The binder covers a surface of a Bacteroidota peptidyl-prolyl cis-trans isomerase where a hollow lined with aromatic side chains is bordered by several loops. It is a nanobody that lays CDR3 across the hollow, while CDR1, CDR2 and part of the framework meet the rim.

Target sequence: MKKLLGLLSLVSISFVSFAQTQAEKDDAILQKYFAEHKIKATKTPSGLYYVINQKGSGDNAKAGQNVTVNYTGKLLDGKPFDSNVDPQFNHVQPFSFTLGNHQVISGWDEGIAHYNKGAKGTLYVPSTLGYGPQARGPLPANAIMIFDVELVDAK

Starting nanobody: QVQLVESGGGLVQAGDSLRLACAASGITSSLLGMGWFRQAPGKEREYIARINVSDGATYYADSVKGRYTISRDNAKNTAYLQMNSLKPEDTANYYCAAFKPSDGGFFPKLTVYWGQGTQVTVSS

Predicted complex (target, then binder):
Amino acid sequence: MKKLLGLLSLVSISFVSFAQTQAEKDDAILQKYFAEHKIKATKTPSGLYYVINQKGSGDNAKAGQNVTVNYTGKLLDGKPFDSNVDPQFNHVQPFSFTLGNHQVISGWDEGIAHYNKGAKGTLYVPSTLGYGPQARGPLPANAIMIFDVELVDAK
Amino acid sequence: QVQLVESGGGLVQAGDSLRLACAASGITSSLLGMGWFRQAPGKEREYIARINVSDGATYYADSVKGRYTISRDNAKNTAYLQMNSLKPEDTANYYCAAFKPSDGGFFPKLTVYWGQGTQVTVSS
């Protein structure tokens, strides 16, 4: 008895494929995360995503200004790893820096510029705009970070 | 903890090219990136370019995009800035920077290490 199985093309197809960059991997993970959580985020050319949850007033923060930011940082599973407003992290205090002066991870230097004074938002920071392949405490290698932020002041 | 030594500055004419180098030494195992800034007389310090240590991705300020190229020797913790088509407006003290995660508890924060600067003067 001859069996001609019209295989559903489950046969492995060998391709010459191009290695996916870490930025592309992170973006795919974030796209899936947004679909699962029904999140509508704005993508920037760098691969950063942001949401404006509450508008503030006046112009957006600009490079060169001293900004003061309240934040909570969490991983994609929702576990917080740092906050300057949650007492469990033992540094409830103002956090200020000069915007665009590389005093913070790249995702923040770009991301905070999308907010005006009093705004609240969320930054979805791919690992390439954070710590890259370097693990840091509770953050794994290639961590994608979520920051809930409030721009308290910009001057 | 990180020491940066710039070299390659000098006096050149408009249209010339110049290559700066910055060697990083000390505790360099956690560097996220290296970069270049400049400060012209009477001006604020200006970001120029950055290169990531891990993946070699490069970033440029609009003022120099297309004329400047940052690169890194993977083995030496040395960043290079190739500057082409130089203009008198590029005259400045050029500073190397190196970026590390901050030792403090604020995860977004970086520590920035600075070199002493190397002067570039472009005559017309």

All structures here are computed, and the effect of each sequence change is inferred from those models rather than measured. Numbering runs sequentially along each chain, without an antibody scheme. Mutations always refer to the binder, and each design is compared with the baseline, the best sequence up to that point.

## Design 1: along CDR3

S102W/F106R/L110W alters three contacts of the starting binder. The S102 backbone hydrogen-bonds to target R136, F106 rests against target Y71, H91, Q93 and F95, and L110 lies along target Q103, V104 and I105.

The design is predicted to bind much more weakly and is dropped. It has no reliable pose, so any cause is conjecture: arginine may suit the aromatic patch poorly, or either tryptophan may be too large.

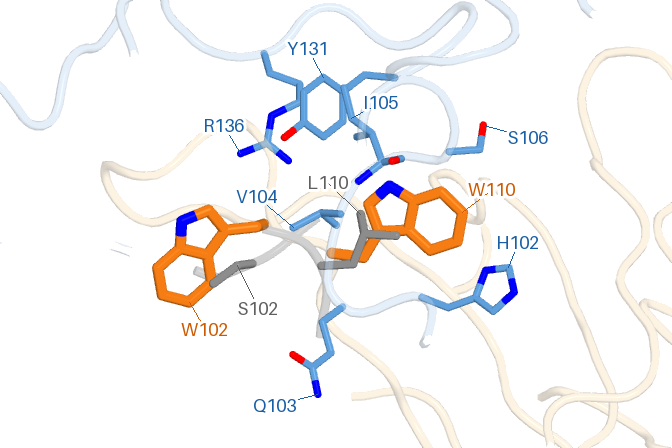
L110W and S102W near target H102 to S106, Y131 and R136, with old side chains gray, new ones orange and target residues blue. Only one of the repeated predictions is pictured each time, with dashes for its possible hydrogen bonds; the text follows the consensus of the predictions, so the two can differ.

## Design 2: the hollow and its edge

In Y59F/P108R/L110F, Y59 only grazes target L129, whereas P108 sits in the hollow among target Y71, F95, W108 and F147. L110 pairs its backbone with target Q103.

These mutations are expected to reduce affinity sharply and are not kept. The model cannot place the binder with confidence. Burying a charge among aromatic rings is a plausible cost, as is the extra bulk at 110.

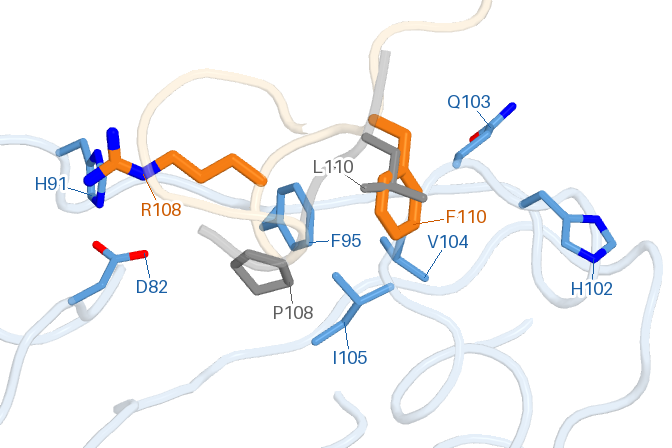
P108R and L110F, laid onto the earlier pose, near target D82, H91, F95 and H102 to I105.

## Design 3: a charge reversal

L31F/Y59F/K109D changes two residues that skim target Q134 and L129, respectively, and a lysine that leans on target F95.

Predicted binding is essentially unchanged, and the baseline stays. F31 finds no lasting partner, F59 settles against target L129, and D109 still meets target F95. The positive charge at 109 therefore seems dispensable, although opposing effects could cancel.

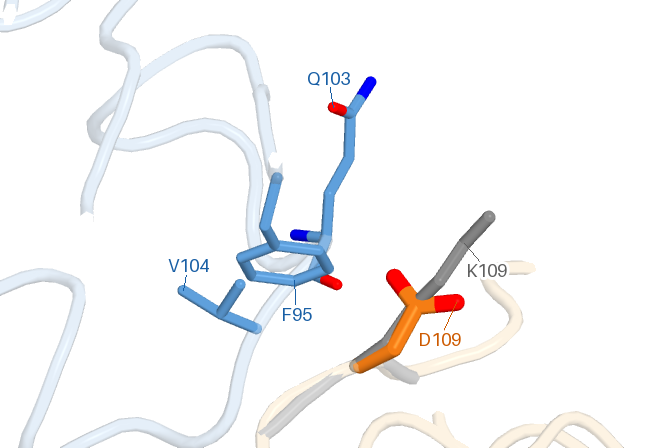
K109D beside target F95, Q103 and V104.

## Design 4: the center of CDR3

F106Y/F107Y/P108M replaces the residues in and around the hollow. F106 covers target Y71, H91, Q93 and F95, F107 nestles among target F81, D82, R136, P138 and L139, and P108 touches the aromatic lining.

This design is predicted to bind more tightly and becomes the baseline. M108 keeps the proline's contacts and also reaches target V104 and I105, suggesting that a longer, flexible nonpolar chain fills the space better. Y106 gives up target Y71 but hydrogen-bonds to target Q93, and Y107 occupies the same niche as before. Backbone hydrogen bonds to target Y131 now come from binder 106, 108 and 109 instead of 107, and binder D103 forms a salt bridge with target R136. The gain cannot be assigned to one mutation.

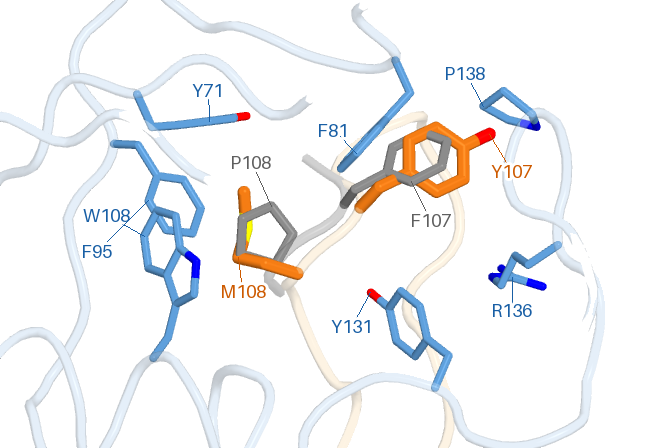
F107Y and P108M among target Y71, F81, F95, W108, Y131, R136 and P138.

## Design 5: around target H102

R50E/F99W/L110I addresses one side of the rim. R50 hydrogen-bonds to target S106, F99 touches target H102, and L110 lies on target Q103 to I105.

The combination is expected to enhance affinity, and all three mutations carry forward. Target H102 now has a hydrogen bond from E50 and contacts with W99, I110 and V112, although binder F37 loses touch with it. In CDR2, N52 and D55 engage target T128 while S54 leaves target P133. A closer fit around the histidine is a likely explanation.

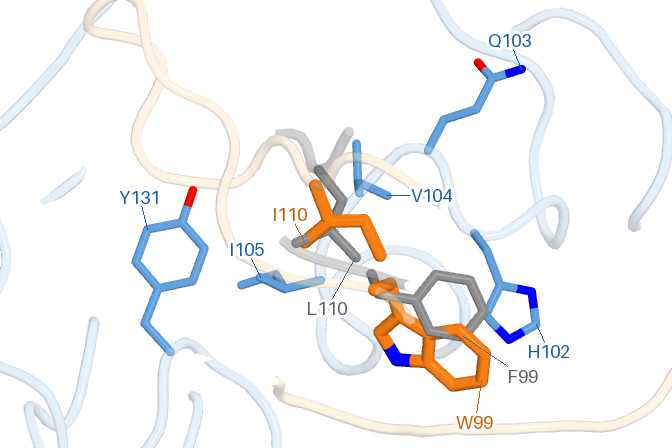
L110I and F99W beside target H102 to I105 and Y131.

## Design 6: polar side chains

D55G/D103W/Y106F removes the aspartate that touches target T128, the aspartate paired with target R136, and the hydroxyl of the tyrosine bonded to target Q93.

The design is predicted to diminish binding greatly and is set aside. G55 has no stable contact, W103 only brushes target R136, and F106 regains target Y71 but lacks the tyrosine's hydrogen bonds. Losing several polar interactions together probably outweighs the recovered packing.

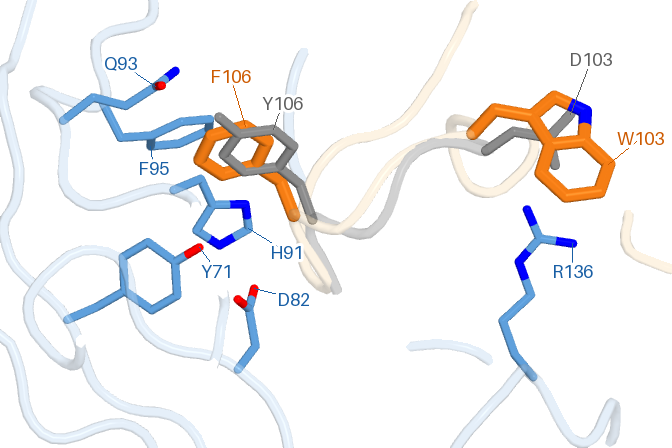
Y106F and D103W near target Y71, D82, H91, Q93, F95 and R136.

## Design 7: loop geometry

P101A/S102P/G105A shifts a proline along CDR3 and replaces a glycine. P101 rests on target Y131 and R136, the S102 backbone bonds to that arginine, and G105 barely reaches target D82 and H91.

Much weaker binding is predicted, so the baseline holds. A101 and P102 retain most of the local contacts, but the D103 salt bridge disappears, and Y106 and Y107 lose contacts with target Y131. Altered backbone preferences may be displacing the neighboring residues.

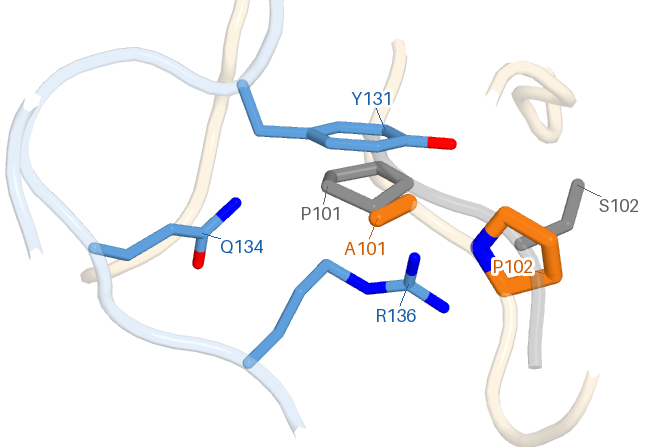
P101A and S102P beside target Y131, Q134 and R136.

## Design 8: CDR1 and position 107

In S30L/L32T/Y107R, S30 skims target Q134, L32 leans on target Y131, and Y107 lies among target F81, D82, Y131, P138 and L139.

The set is expected to reduce affinity severely and is discarded. No dependable pose emerges. Arginine could in principle pair with target D82, but it may be a poor substitute for a ring in this largely nonpolar niche.

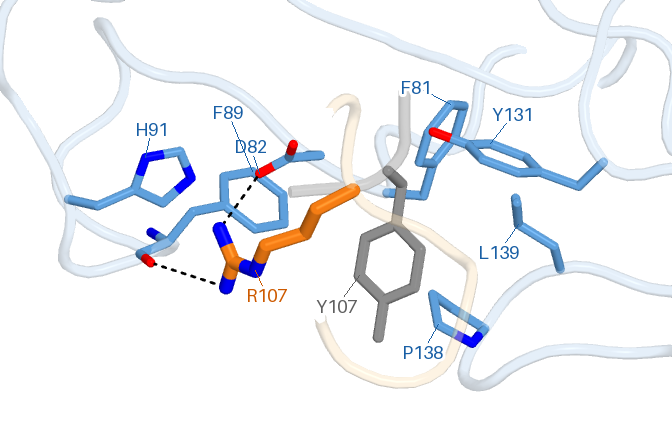
Y107R among target F81, D82, F89, H91, Y131, P138 and L139.

## Design 9: facing target Y131 and R136

L32T/P101G/D103N changes two residues that pack against target Y131 and neutralizes the partner of target R136.

This design is predicted to bind far more weakly and is not adopted. Its placement is uncertain. Less nonpolar cover for the tyrosine, a floppier CDR3 and the missing charge could each contribute.

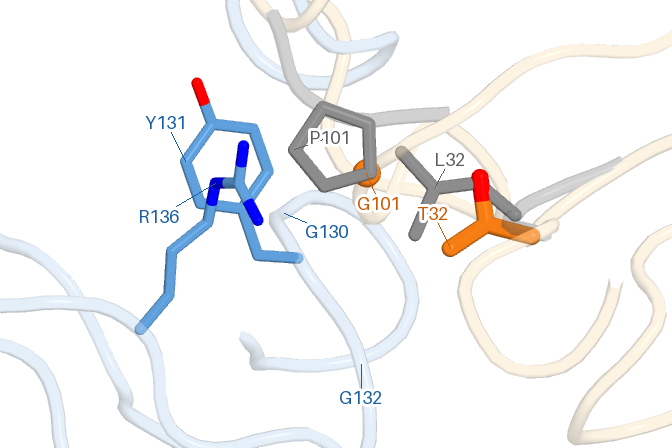
P101G and L32T, laid onto the earlier pose, near target G130, Y131, G132 and R136.

## Design 10: positions 32, 101 and 102

L32V/P101H/S102R again replaces the leucine and proline on target Y131, along with the serine whose backbone bonds to target R136.

A large loss of affinity is predicted, and the baseline is retained. The binder adopts a different pose, with V32 on target F89, H101 against target D82 and F89, and R102 just reaching target H91. The original residues may help hold the binder in register.

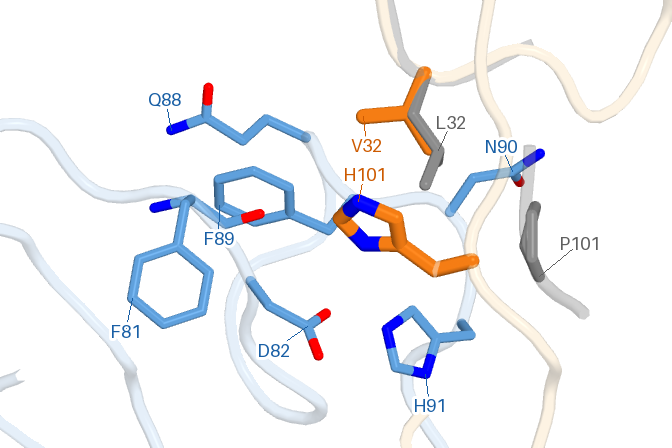
P101H and L32V, with the old binder laid onto the new pose, near target F81, D82 and Q88 to H91.

## Design 11: glycine and proline

S30Q/G105L/I110P alters light contacts with target Q134 (S30) and target D82 and H91 (G105), plus the isoleucine whose backbone pairs with target Q103.

The mutations are predicted to diminish binding markedly and go no further. The model offers no trustworthy pose. Proline has no amide hydrogen and may disrupt the backbone pairing, while leucine may not fit in place of glycine.

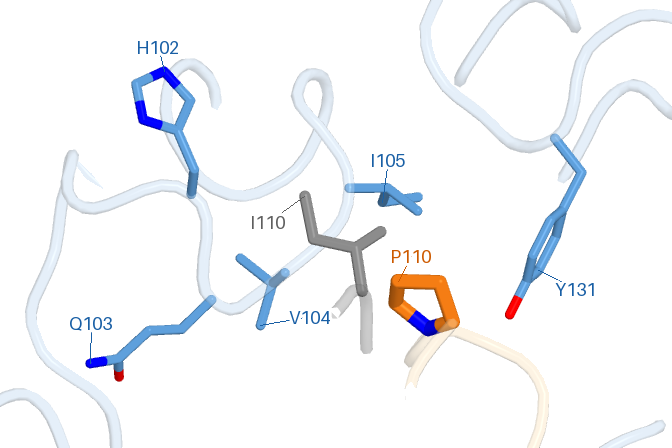
I110P beside target H102 to I105 and Y131.

## Design 12: larger nonpolar residues

S29F/P101L/I110F enlarges a serine at the edge of target Q134, the proline on target Y131 and R136, and the isoleucine on target H102 to I105.

Affinity is expected to fall steeply, and the design is dropped. With no confident placement, contacts cannot explain the result, though it echoes earlier designs that replace P101 or put an aromatic residue at 110.

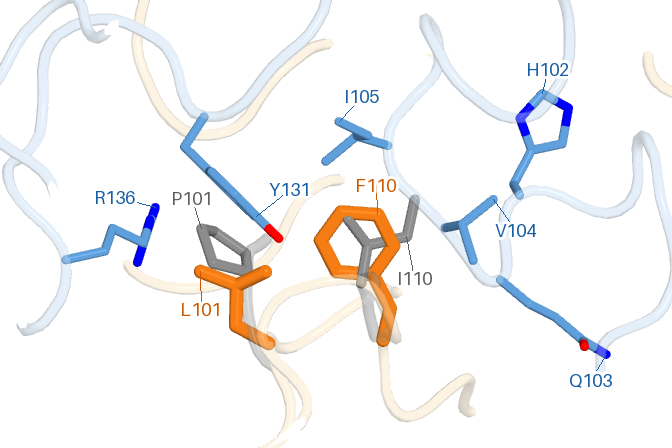
I110F and P101L near target H102 to I105, Y131 and R136.

## Design 13: moving a tyrosine

N52I/Y106L/I110Y replaces the asparagine bonded to the target T128 backbone, the tyrosine on target H91, Q93 and F95, and the isoleucine along target H102 to I105.

The design is predicted to bind much more weakly, leaving the baseline in place. Its pose is unresolved. The new side chains at 52 and 106 cannot form hydrogen bonds, and a ring may again crowd position 110.

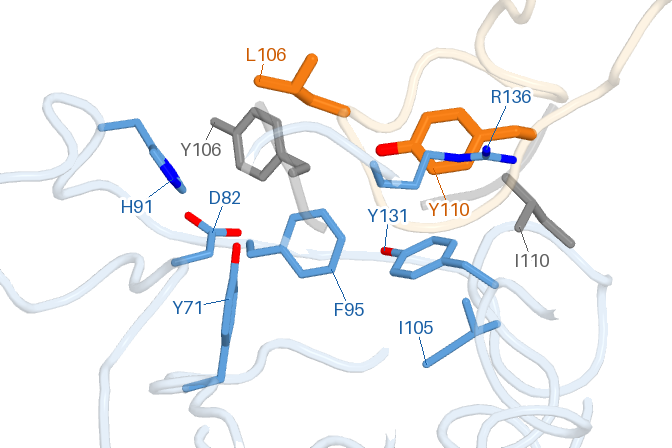
I110Y and Y106L near target Y71, D82, H91, F95, I105, Y131 and R136.

## Design 14: the approach to the hollow

D103W/G105A/Y106I changes the salt bridge partner of target R136, the glycine near target D82 and H91, and the tyrosine bonded to target Q93.

These changes are expected to reduce affinity substantially and are not retained. W103 makes no persistent contact, A105 grazes target D82, and I106 touches only target F95. A short branched chain apparently cannot span the patch that a ring covers.

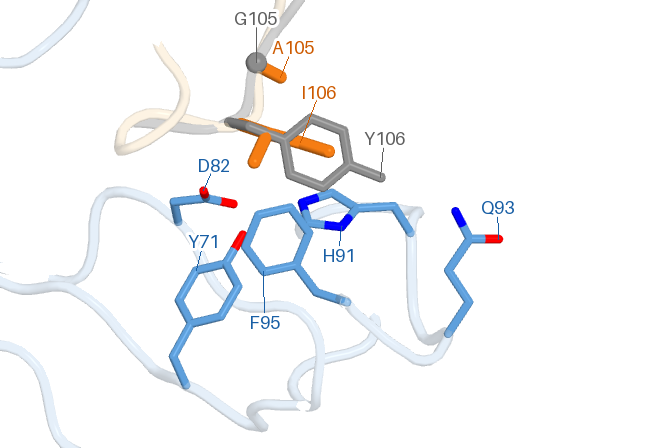
Y106I and G105A near target Y71, D82, H91, Q93 and F95.

## Design 15: two reversions

L32F/E50R/M108P enlarges the leucine on target Y131 and restores two starting residues. E50 bonds to target H102, and M108 fills the hollow.

Far weaker binding is predicted, so the baseline stands. F32 adds contact with target Q134, but P108 no longer reaches target F95, V104 or I105. R50 bonds to the backbone of target T128, which N52 and D55 cease to touch. This supports the value of E50 and M108 without separating them from L32F.

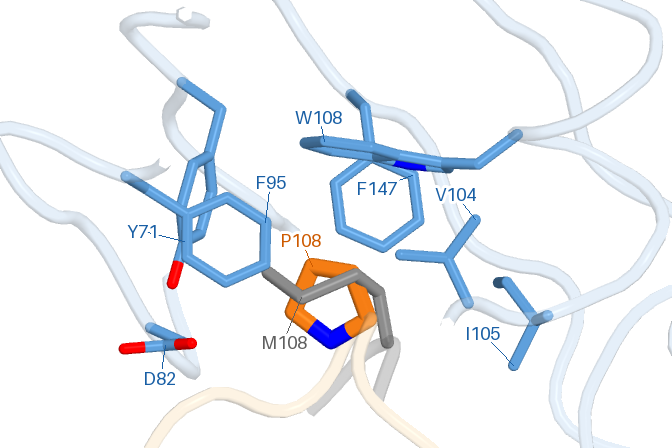
M108P among target Y71, D82, F95, V104, I105, W108 and F147.

## Design 16: conservative swaps

D103E/Y107F/V112I modifies the aspartate paired with target R136, the tyrosine between target F81 and P138, and a valine touching target H102.

The design is predicted to boost binding and becomes the baseline. F107 keeps the tyrosine's contacts and also packs against target R136, while I112 stays on target H102. E103 only brushes the arginine, so the salt bridge appears not to be essential. Better nonpolar packing may be responsible, but the contacts change too little to be sure.

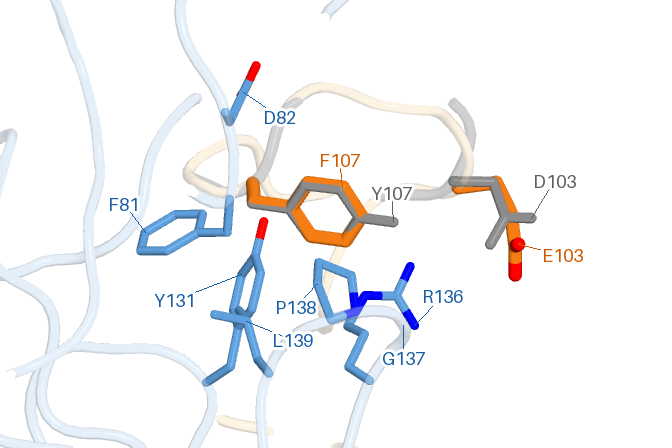
Y107F and D103E near target F81, D82, Y131 and R136 to L139.

## What the target asks of a binder

Design 16 is the best overall. It carries R50E/F99W/D103E/F106Y/P108M/L110I/V112I, has a confidently modelled interface, and is predicted to bind much more tightly than the start.

Final sequence: QVQLVESGGGLVQAGDSLRLACAASGITSSLLGMGWFRQAPGKEREYIAEINVSDGATYYADSVKGRYTISRDNAKNTAYLQMNSLKPEDTANYYCAAWKPSEGGYFMKITIYWGQGTQVTVSS

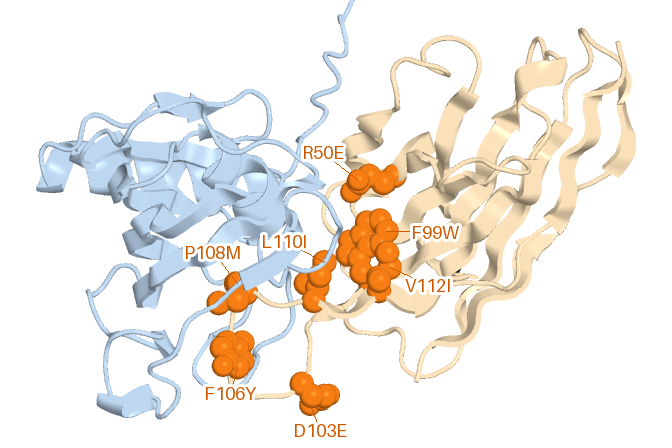
The final complex, with the target pale blue, the binder pale orange and side chains that differ from the start as orange spheres.

Binder positions 106 to 110 carry the core of the interface. The predictions favor tyrosine at 106 to cover target H91 and F95 and bond to Q93, phenylalanine at 107 between target F81 and P138, and methionine at 108 in the aromatic hollow. Position 110 suits isoleucine or leucine, with its backbone free to pair with target Q103, while 109 appears tolerant of either charge.

At the rim, the models favor binder E50, W99 and I112 around target H102, binder L32 and P101 against target Y131, and binder N52 and D55 at target T128. They also favor keeping G105 and an acidic residue at 103.

The predictions argue against arginine at 106 to 108, aliphatic replacements at 106, aromatics or proline at 110, and tryptophan at 103. Every design changes several residues at once, so these preferences are inferences from combinations.